# Interface swaps in a modelled nanobody against UPF0235 protein A3H29_11520

## The starting interface

The target is UPF0235 protein A3H29_11520 from an unclassified member of the Acidobacteriota; the sequence used may be one domain of it. The binder is a nanobody. Residues are numbered sequentially along each chain, not by an antibody scheme.

Target sequence: MLADPAAEMIAPAPGGVLLAVRIVPRAGRSGVAGIRDGALLVRVNAPPVEGAANAELIEVLARLLDVPKRAVTIVAGERSRLKRVRVEGMTVEDVNAKCRMPNAQ

Starting binder sequence: QVQLVESGGGVVQPGRSLRLSCAASGSTDSIVLMGWYRQAPGKQRELVASINILLLLINYADSVKGRFTISRDNSKNTMYLQMNSLKPEDTAVYYCYARAFGGGGGSGLEAYDYWGQGTQVTVSS

Backbone model:
Amino acid sequence: MLADPAAEMIAPAPGGVLLAVRIVPRAGRSGVAGIRDGALLVRVNAPPVEGAANAELIEVLARLLDVPKRAVTIVAGERSRLKRVRVEGMTVEDVNAKCRMPNAQ
Amino acid sequence: QVQLVESGGGVVQPGRSLRLSCAASGSTDSIVLMGWYRQAPGKQRELVASINILLLLINYADSVKGRFTISRDNSKNTMYLQMNSLKPEDTAVYYCYARAFGGGGGSGLEAYDYWGQGTQVTVSS
């Protein structure tokens, strides 16, 4: 059986975590769409390469993770649908608990 | 749509080194994972090394840890596998692999696997 290189979407970092995020633009409503192929899928209404899309992503993640918006920073992929996001003040366990709960976000 | 082309395979004596290269082209901005697999005759294809592009996490098969090193250049279009201290057990066809989202203009929710054609590595005395 071909081994799947398990795609981690969360890594520990000093003072917090890094998240692998894939945005889904123009999705009809904003919120978390799931976890897939090593990325947290997040719906946004805005186009994927504008400041509005990045601001919307930060708002969605801050609400999901129950942290202030200032704790959430896009650190790579600012003009891409694939982004590396830093979240301060959380552990990998904290983020996993928040991201894997089914809920209306 | 991602295309992968390997190079650098060959025949070497045990204890020697080879460096494999994989050139990626096409929609390379959509790649989330790259890696090397190998397949020896009569065996299943197995993971050798991988790199998670977004988190920069690297994994190796136990059989190659300490001997092989996966890397990418800063352009993000070429991946390498430095293979040191080669053993006869390393003899296989080595395949470059990538997983990428949304190749070809789909909804963006699908990820696809892409494979190179393979390059032969033979380690024999």

All structures here are modelled, and all effects on binding come from a computed judgement of the interface; nothing is measured.

In the starting model, the binder's CDR2 carries a run of leucines. Leu55 sits deepest, among target residues Met9, Ile10, Leu18, Leu19 and Ala20, while Leu54 lies against Ala20 and Leu82. From CDR3, Phe101 covers target Arg22, Ala39, Leu41 and Leu82, and Arg99 forms salt bridges with Asp4 and Asp37. CDR1 adds Val32 against Leu82 and Leu33 against Pro5. Each mutant below is compared with the template, the best design so far.

## The CDR2 leucine run and the arginine side

The first mutant is Leu54Val/Gly108Asp, and it is expected to improve binding. In CDR2, Val54 keeps Ala20 and Leu82, adds contact with Arg84, and retains the hydrogen bond from its backbone to Arg84. In CDR3, Gly108 offers only a backbone hydrogen bond to Arg22; Asp108 keeps it and adds salt bridges with Arg22 and Arg81. The new negative charge among target arginines probably helps, though the pair does not separate the two effects. Both swaps enter the template.

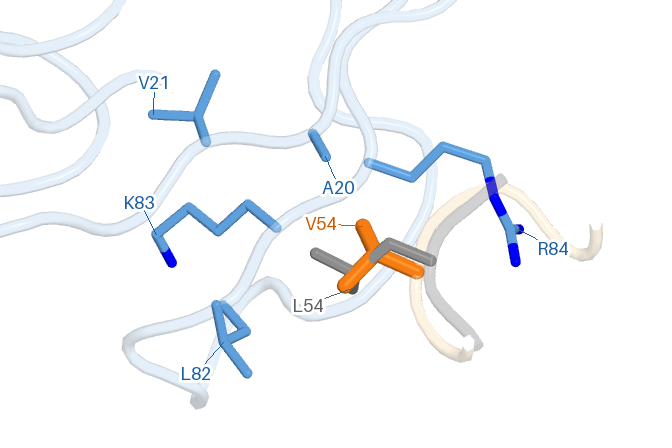
Leu54Val, with the old side chain in gray, the new one in orange and target residues Ala20, Val21, Leu82, Lys83 and Arg84 in blue. Each close-up shows one of several predicted models, with close polar atoms joined by dashes; the text counts only contacts that most of the models share.

Further along CDR2, the next mutant is Leu57Thr/Ile58Thr. If these swaps are made, the binder is predicted to bind the target better. Leu57 touches target Glu8 and Ala11, whereas Thr57 keeps only a faint contact with Ala11. Position 58 has no steady target contact before or after. Elsewhere, the side chain of binder Asn52 gains a hydrogen bond to the backbone of Gly38. Polar threonines may simply suit this lightly covered edge better than greasy side chains. Both swaps are carried forward.

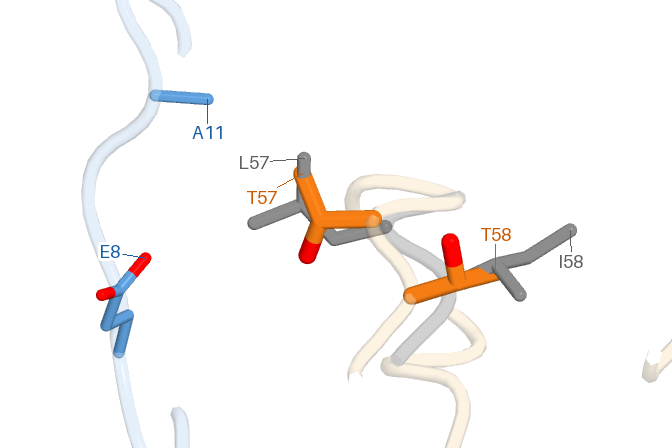
Leu57Thr and Ile58Thr, shown with target residues Glu8 and Ala11.

## The CDR3 aromatic and the loop base

The next mutant, Ser30Asn/Phe101Tyr, joins a CDR1 swap to one in CDR3. With both, the overall complex seems more loosely bound in the model. Phe101 lies against Arg22, Arg36, Ala39, Leu41 and Leu82. Tyr101 gives up Arg36 and Ala39 as packing partners, though its side chain gains a hydrogen bond to the backbone of Arg36. Residue 30 has only slight contact in either form, and Asp108 loses its salt bridge with Arg22. The added hydroxyl may fit poorly in a largely nonpolar contact. The template is unchanged.

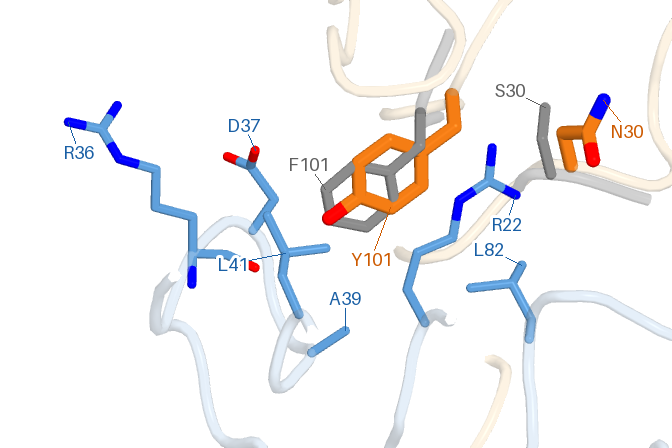
Phe101Tyr and Ser30Asn, shown with target residues Arg22, Arg36, Asp37, Ala39, Leu41 and Leu82.

At the base of CDR3, the single swap Tyr97Lys follows. Our model estimates that it boosts binding. Tyr97 rests on target Pro5, and Lys97 makes no steady contact at all. The changes lie around it: Ser50 now hydrogen-bonds to Asp4, Asn52 reaches the backbone of Ala6, and Asn59 touches Pro5. In exchange, Tyr37 loses its bond to the backbone of Ala3, Arg45 its contact with Leu2, and Arg99 its salt bridge with Asp4. The benefit therefore looks indirect, and the contacts do not fully explain it. Lys97 joins the template.

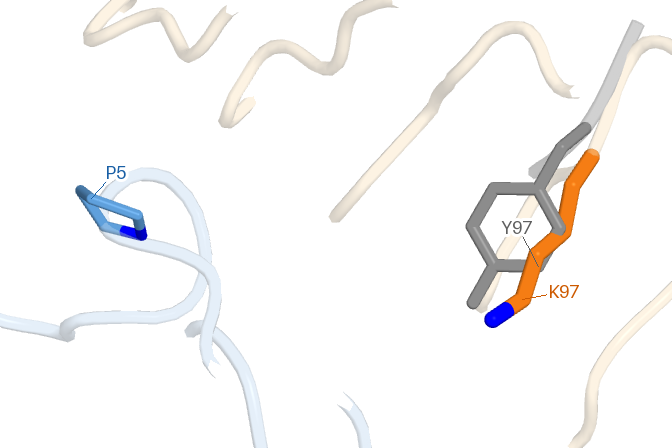
Tyr97Lys, shown with target residue Pro5.

Val54Pro/Phe101His returns to two positions already tested. Against the target, this form is predicted to perform worse than the template. Pro54 keeps Ala20, Leu82 and the backbone hydrogen bond to Arg84, but loses its packing against Arg84. His101 keeps only Arg22 and Leu41 of the phenylalanine's five partners, and its side chain bonds to the backbone of Asp37. The smaller, more polar ring probably covers the nonpolar surface less well, although proline may contribute to the loss. Neither swap is kept.

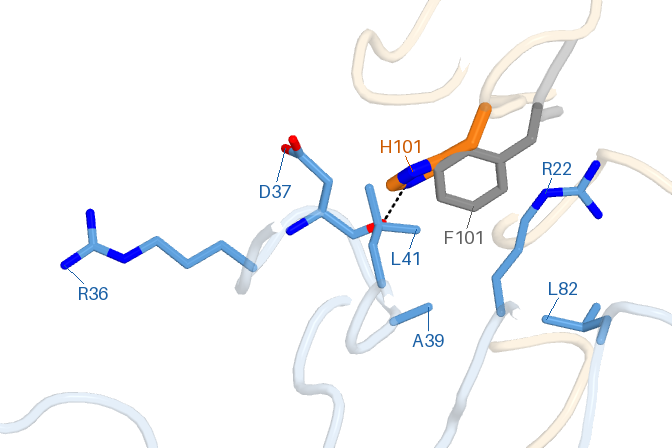
Phe101His, shown with target residues Arg22, Arg36, Asp37, Ala39, Leu41 and Leu82.

## CDR1 against the Ala6 and Asp37 region

In the current template, Leu33 of CDR1 lies against target Ala6, Ala7, Asp37 and Gly38. The mutant Leu33Val/Asp108Gly is expected to weaken binding. Val33 loses Ala7 and only grazes the other three. Gly108 gives up both the salt bridge with Arg81 and the backbone hydrogen bond to Arg22, and the bond between Ser50 and Asp4 also disappears. Loss of the negative charge beside the arginines is a likely factor, but the shorter side chain at 33 could matter as much. The template stays as it is.

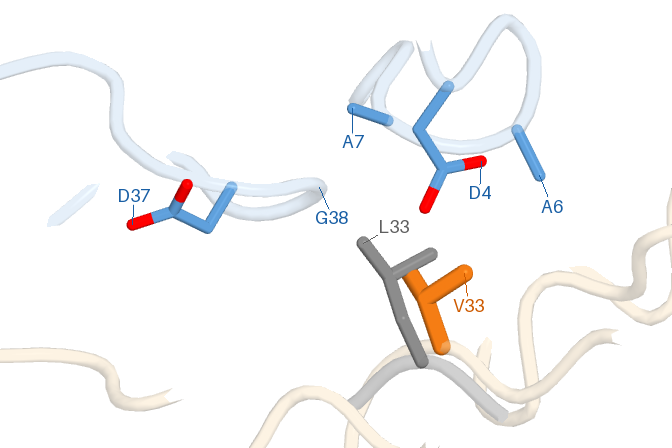
Leu33Val, shown with target residues Asp4, Ala6, Ala7, Asp37 and Gly38.

Val54Leu/Gly103Phe restores the original leucine in CDR2 and places an aromatic in CDR3. If both swaps are made, the binder is predicted to bind the target worse. Leu54 keeps Ala20, Leu82 and the backbone bond to Arg84, trading its packing on Arg84 for Lys83. Residue 103 has no steady target contact in either form. Several contacts are even gained, including Leu55 with Ala11 and Tyr-free position 109, still leucine, with Arg22. The contacts do not explain the drop, and the template is retained.

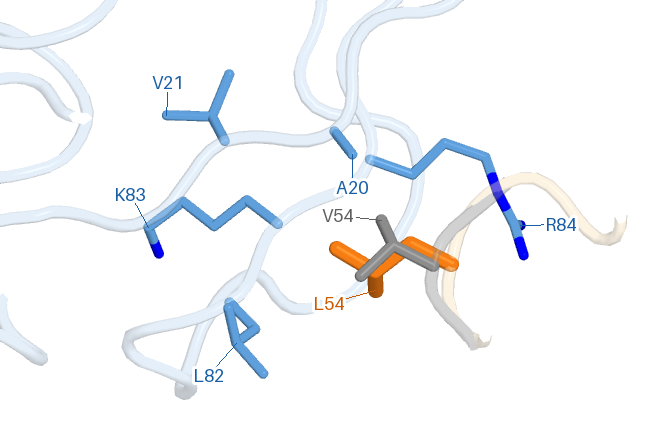
Val54Leu, shown with target residues Ala20, Val21, Leu82, Lys83 and Arg84.

Back in CDR1, the mutant is Ile31Thr/Leu33Asn. With it, the overall complex seems more loosely bound, according to the prediction. Residue 31 makes only marginal contact with Leu82 either way. Asn33, by contrast, loses Asp37 and Gly38 and keeps just a light touch on Ala6 and Ala7. A polar amide is probably a poor replacement for leucine against these alanines. The template does not change.

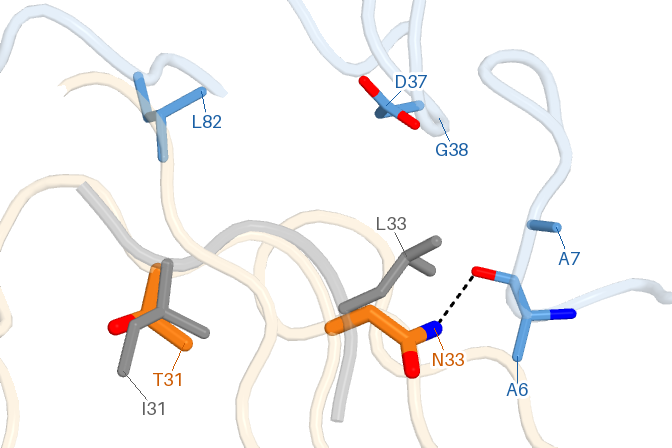
Leu33Asn and Ile31Thr, shown with target residues Ala6, Ala7, Asp37, Gly38 and Leu82.

## CDR3 position 109 and the Asp4 contact

Asn52Lys/Leu109Asp alters CDR2 and CDR3 together. Our model estimates that it greatly diminishes binding. The Asn52 side chain hydrogen-bonds to the backbones of Ala6, Glu8 and Gly38; Lys52 keeps only packing against Glu8. Leu109 lies on Val24 and Leu41 and bonds through its backbone to Arg36, whereas Asp109 has only weak contacts there. A charged side chain is likely a poor match for the nonpolar Val24 and Leu41, but the lysine's share of the loss is unknown. Both swaps are dropped.

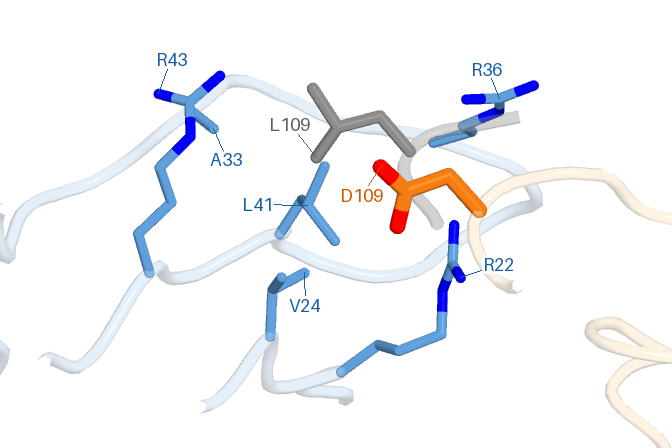
Leu109Asp, shown with target residues Arg22, Val24, Ala33, Arg36, Leu41 and Arg43.

Next comes Leu33Ala/Ser50Asp. Against the target, this form is predicted to perform far worse than the template. The model no longer settles on a trustworthy placement, so new contacts cannot be read. What is at stake is clear from the template: Leu33 covers Ala6, Ala7, Asp37 and Gly38, and Ser50 hydrogen-bonds to Asp4. Asp50 would put a second negative charge near Asp4, and repulsion is a plausible cause. The template stands.

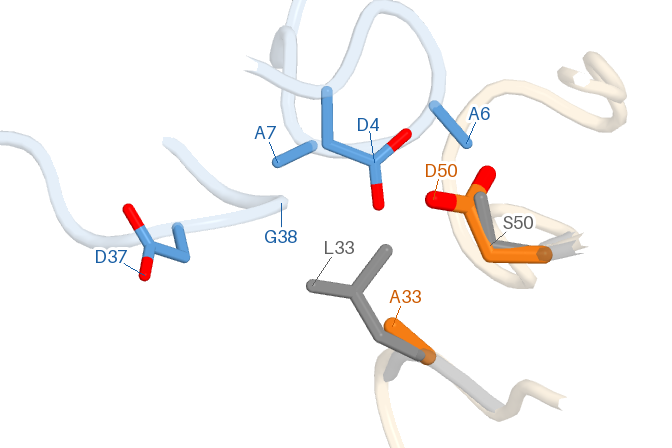
Leu33Ala and Ser50Asp laid onto the template's pose, shown with target residues Asp4, Ala6, Ala7, Asp37 and Gly38.

## The CDR2 edge and its hydrophobic center

Thr57Leu, a single swap, restores the starting residue at 57. It is expected to weaken binding. Thr57 has slight contact with Pro5, Ala6 and Ala11, while Leu57 settles more firmly on Ala11 alone. More contact with one alanine does not bring a better prediction, perhaps because much of the greasy side chain stays uncovered. Threonine remains in the template.

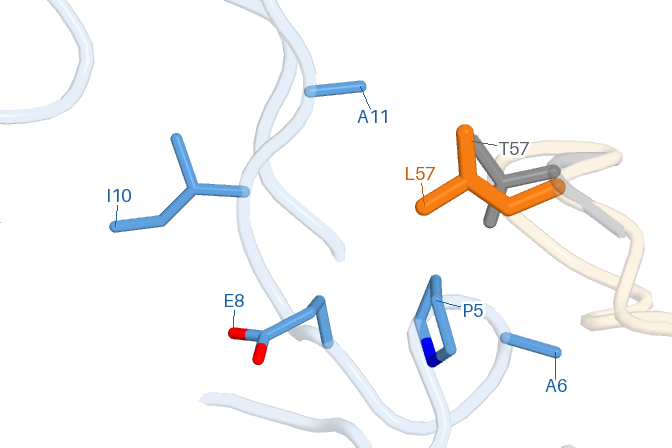
Thr57Leu, shown with target residues Pro5, Ala6, Glu8, Ile10 and Ala11.

The mutant Asn59Met/Asp108Glu changes one residue in each of CDR2 and CDR3. If it is made, the binder is predicted to bind the target about equally well. Met59 keeps Pro5 but loses the hydrogen bond to Asp4. Glu108 forms salt bridges with both Arg22 and Arg81, where Asp108 pairs with Arg81 alone, yet it loses the backbone bond to Arg22. Keeping the negative charge may offset the losses. With no clear gain, the template is kept.

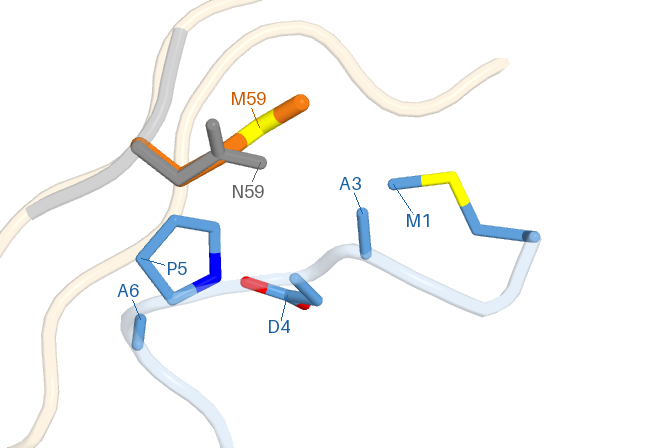
Asn59Met, shown with target residues Met1, Ala3, Asp4, Pro5 and Ala6.

With Val54Ile/Leu109Phe, the overall complex seems about as tightly bound in the model. Ile54 reproduces every contact of Val54. Phe109 keeps Val24 and Leu41 and adds Ala33 and Arg43, but the backbone hydrogen bond to Arg36 is gone. The wider aromatic contact may be balanced by that lost bond. Neither swap is adopted.

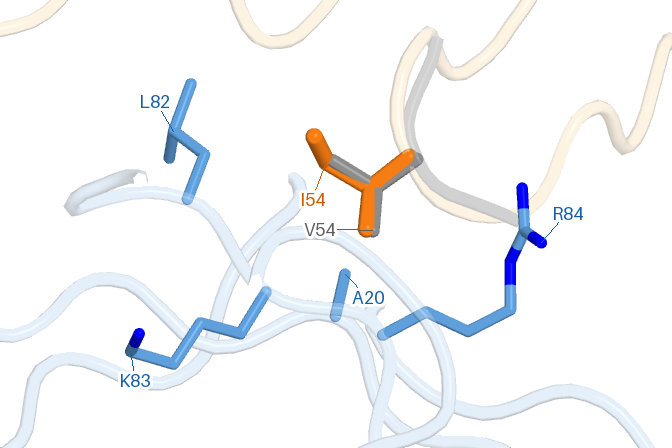
Val54Ile, shown with target residues Ala20, Leu82, Lys83 and Arg84.

Leu55Tyr/Asn59Ser reaches the center of CDR2. Our model estimates that it sharply diminishes binding, and it offers no reliable pose to compare. In the template, Leu55 is surrounded by Met9, Ile10, Leu18, Leu19 and Ala20, and Asn59 holds Asp4 and Pro5. A larger side chain with a hydroxyl probably does not suit that nonpolar site, though the serine cannot be excluded as a contributor. The template is unchanged.

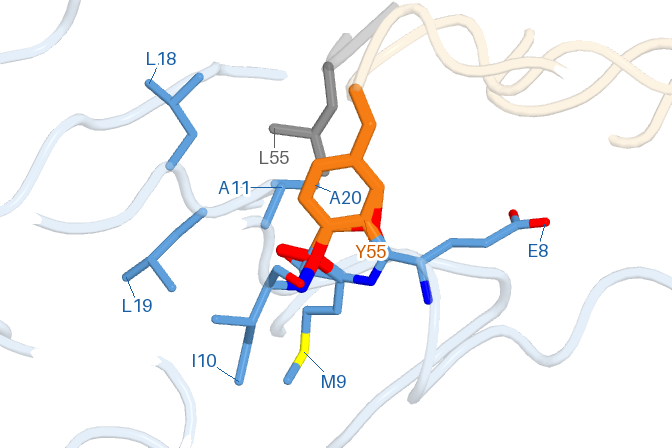
Leu55Tyr, shown with target residues Glu8, Met9, Ile10, Ala11, Leu18, Leu19 and Ala20.

## CDR3 across the strands, and its neighbors

Position 109 is tested again in Ile51Val/Leu109Tyr. Against the target, this form is predicted to perform better than the template. Residue 51 has only a faint contact with Ala6 before and after. Tyr109 keeps Val24 and Leu41, adds Ala33 and Arg43, and retains the backbone hydrogen bond to Arg36. The broad aromatic side chain probably covers more of this surface than leucine does. Both swaps move into the template.

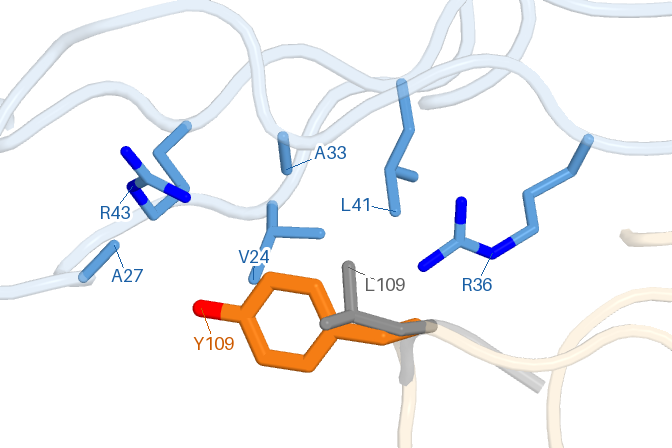
Leu109Tyr, shown with target residues Val24, Ala27, Ala33, Arg36, Leu41 and Arg43.

Asn59Asp/Arg99Asn changes charge at two positions, and it is expected to weaken binding. Asn59 hydrogen-bonds to Asp4 and touches Pro5; Asp59 keeps only Pro5. Arg99 forms a salt bridge with Asp37, while Asn99 still touches that residue without the charge pairing. Both swaps make the binder less positive near target acids, which likely hurts. The template is retained.

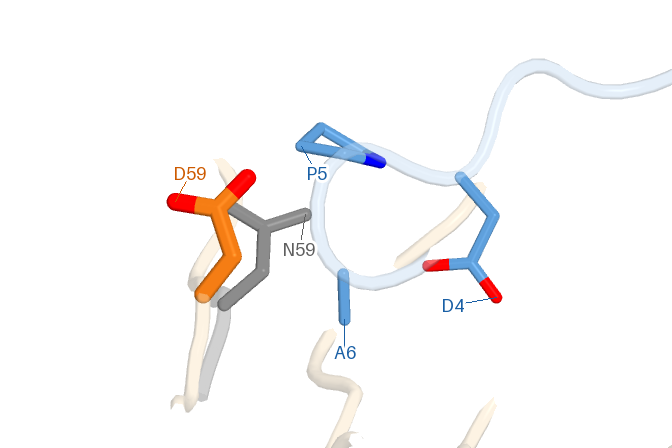
Asn59Asp, shown with target residues Asp4, Pro5 and Ala6.

The next mutant is Ser30Asn/Leu33Phe. If it is made, the binder is predicted to bind the target worse. Asn30 gains a hydrogen bond to Arg22, but Phe33 exchanges Ala7, Asp37 and Gly38 for Ala6 alone. The pose shifts, and the bonds from Ser50 to Asp4 and from Asn52 to the backbone of Ala6 are lost. The phenylalanine may be too bulky for the space leucine fills. Neither swap is carried forward.

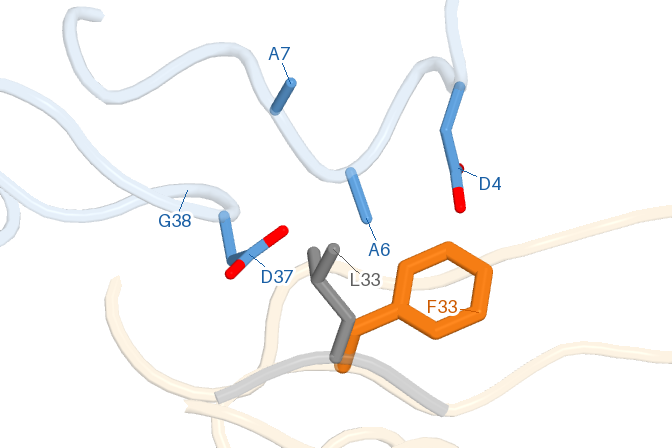
Leu33Phe, shown with target residues Asp4, Ala6, Ala7, Asp37 and Gly38.

Tyr109Ser tests position 109 alone. With this swap, the overall complex seems much more loosely bound in the prediction. Tyr109 covers Val24, Ala33, Leu41 and Arg43 and bonds through its backbone to Arg36; Ser109 leaves only traces of contact with Arg36 and Leu41. Leu33 also loses Asp37 and Gly38. Serine is probably too small to cover this surface. Tyrosine stays.

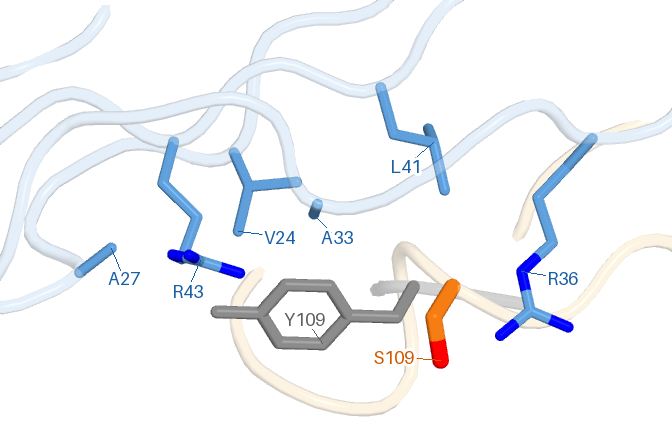
Tyr109Ser, shown with target residues Val24, Ala27, Ala33, Arg36, Leu41 and Arg43.

The last mutant is Leu56Pro/Arg99Lys. Our model estimates that it leaves binding about the same. Residue 56 only grazes Arg84 in either form, and Lys99 keeps both the packing and the salt bridge with Asp37. Asp108 loses its salt bridge with Arg22, while the backbone of Leu55 gains a hydrogen bond to Arg84. The retained positive charge at 99 fits the small effect. The template stays as it is.

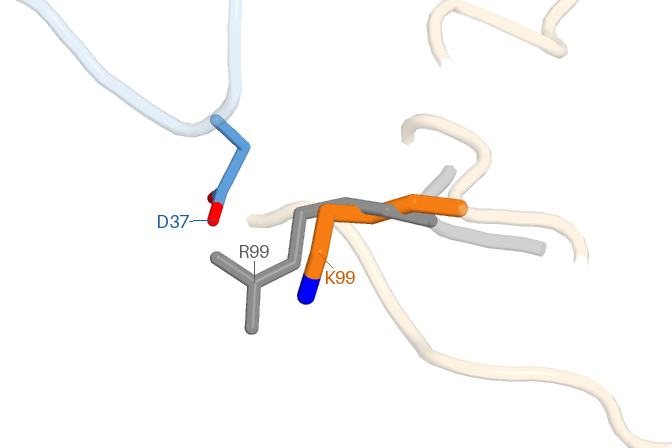
Arg99Lys, shown with target residue Asp37.

## The final design

The best design is the template set by Ile51Val/Leu109Tyr. It also carries Leu54Val, Leu57Thr, Ile58Thr, Tyr97Lys and Gly108Asp, and it is predicted to bind far better than the starting design.

Final binder sequence: QVQLVESGGGVVQPGRSLRLSCAASGSTDSIVLMGWYRQAPGKQRELVASVNIVLLTTNYADSVKGRFTISRDNSKNTMYLQMNSLKPEDTAVYYCKARAFGGGGGSDYEAYDYWGQGTQVTVSS

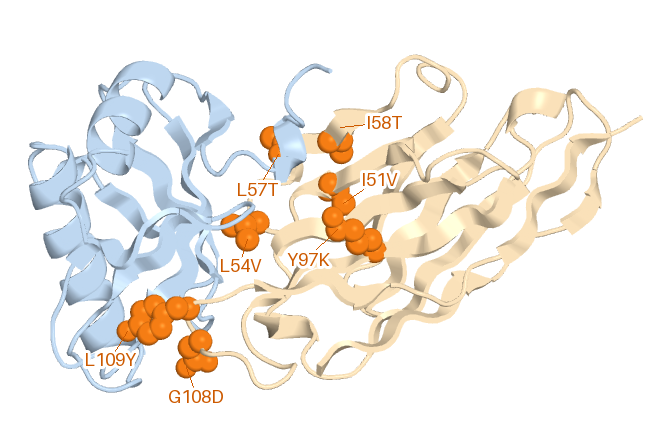
The whole final complex, with the target in pale blue, the binder in pale orange and the side chains that differ from the start as orange spheres.

## What this target wants from a binder

The predictions favor a nonpolar core framed by matched charges. Position 109 gives the clearest lesson: a broad aromatic suits Val24, Ala33, Leu41 and Arg43, and serine alone costs a great deal. Tyrosine looks preferable to phenylalanine, though each arrives with a partner swap. Phe101 and Leu55 are best left as they are, since more polar replacements fare worse, again always in pairs. At 33, leucine outlasts valine, asparagine, alanine and phenylalanine, although no mutant isolates that position.

At 54, valine or isoleucine appears suitable, while proline and leucine appear in weaker pairs. Position 57 favors threonine over leucine, as the single reversal supports. Lysine at 97 is favored over tyrosine on its own evidence, but for reasons the contacts leave open.

Charge should complement the target. An acid at 108 suits Arg22 and Arg81, and a positive side chain at 99 suits Asp37. Near Asp4, the safer choices are the neutral Ser50 and Asn59; added acids there coincide with weaker predictions. Asn52 is worth keeping for its hydrogen bonds to the target backbone. The main things to avoid are small or acidic residues at 109, polar intrusions into the nonpolar core, and negative charge facing Asp4 or Asp37.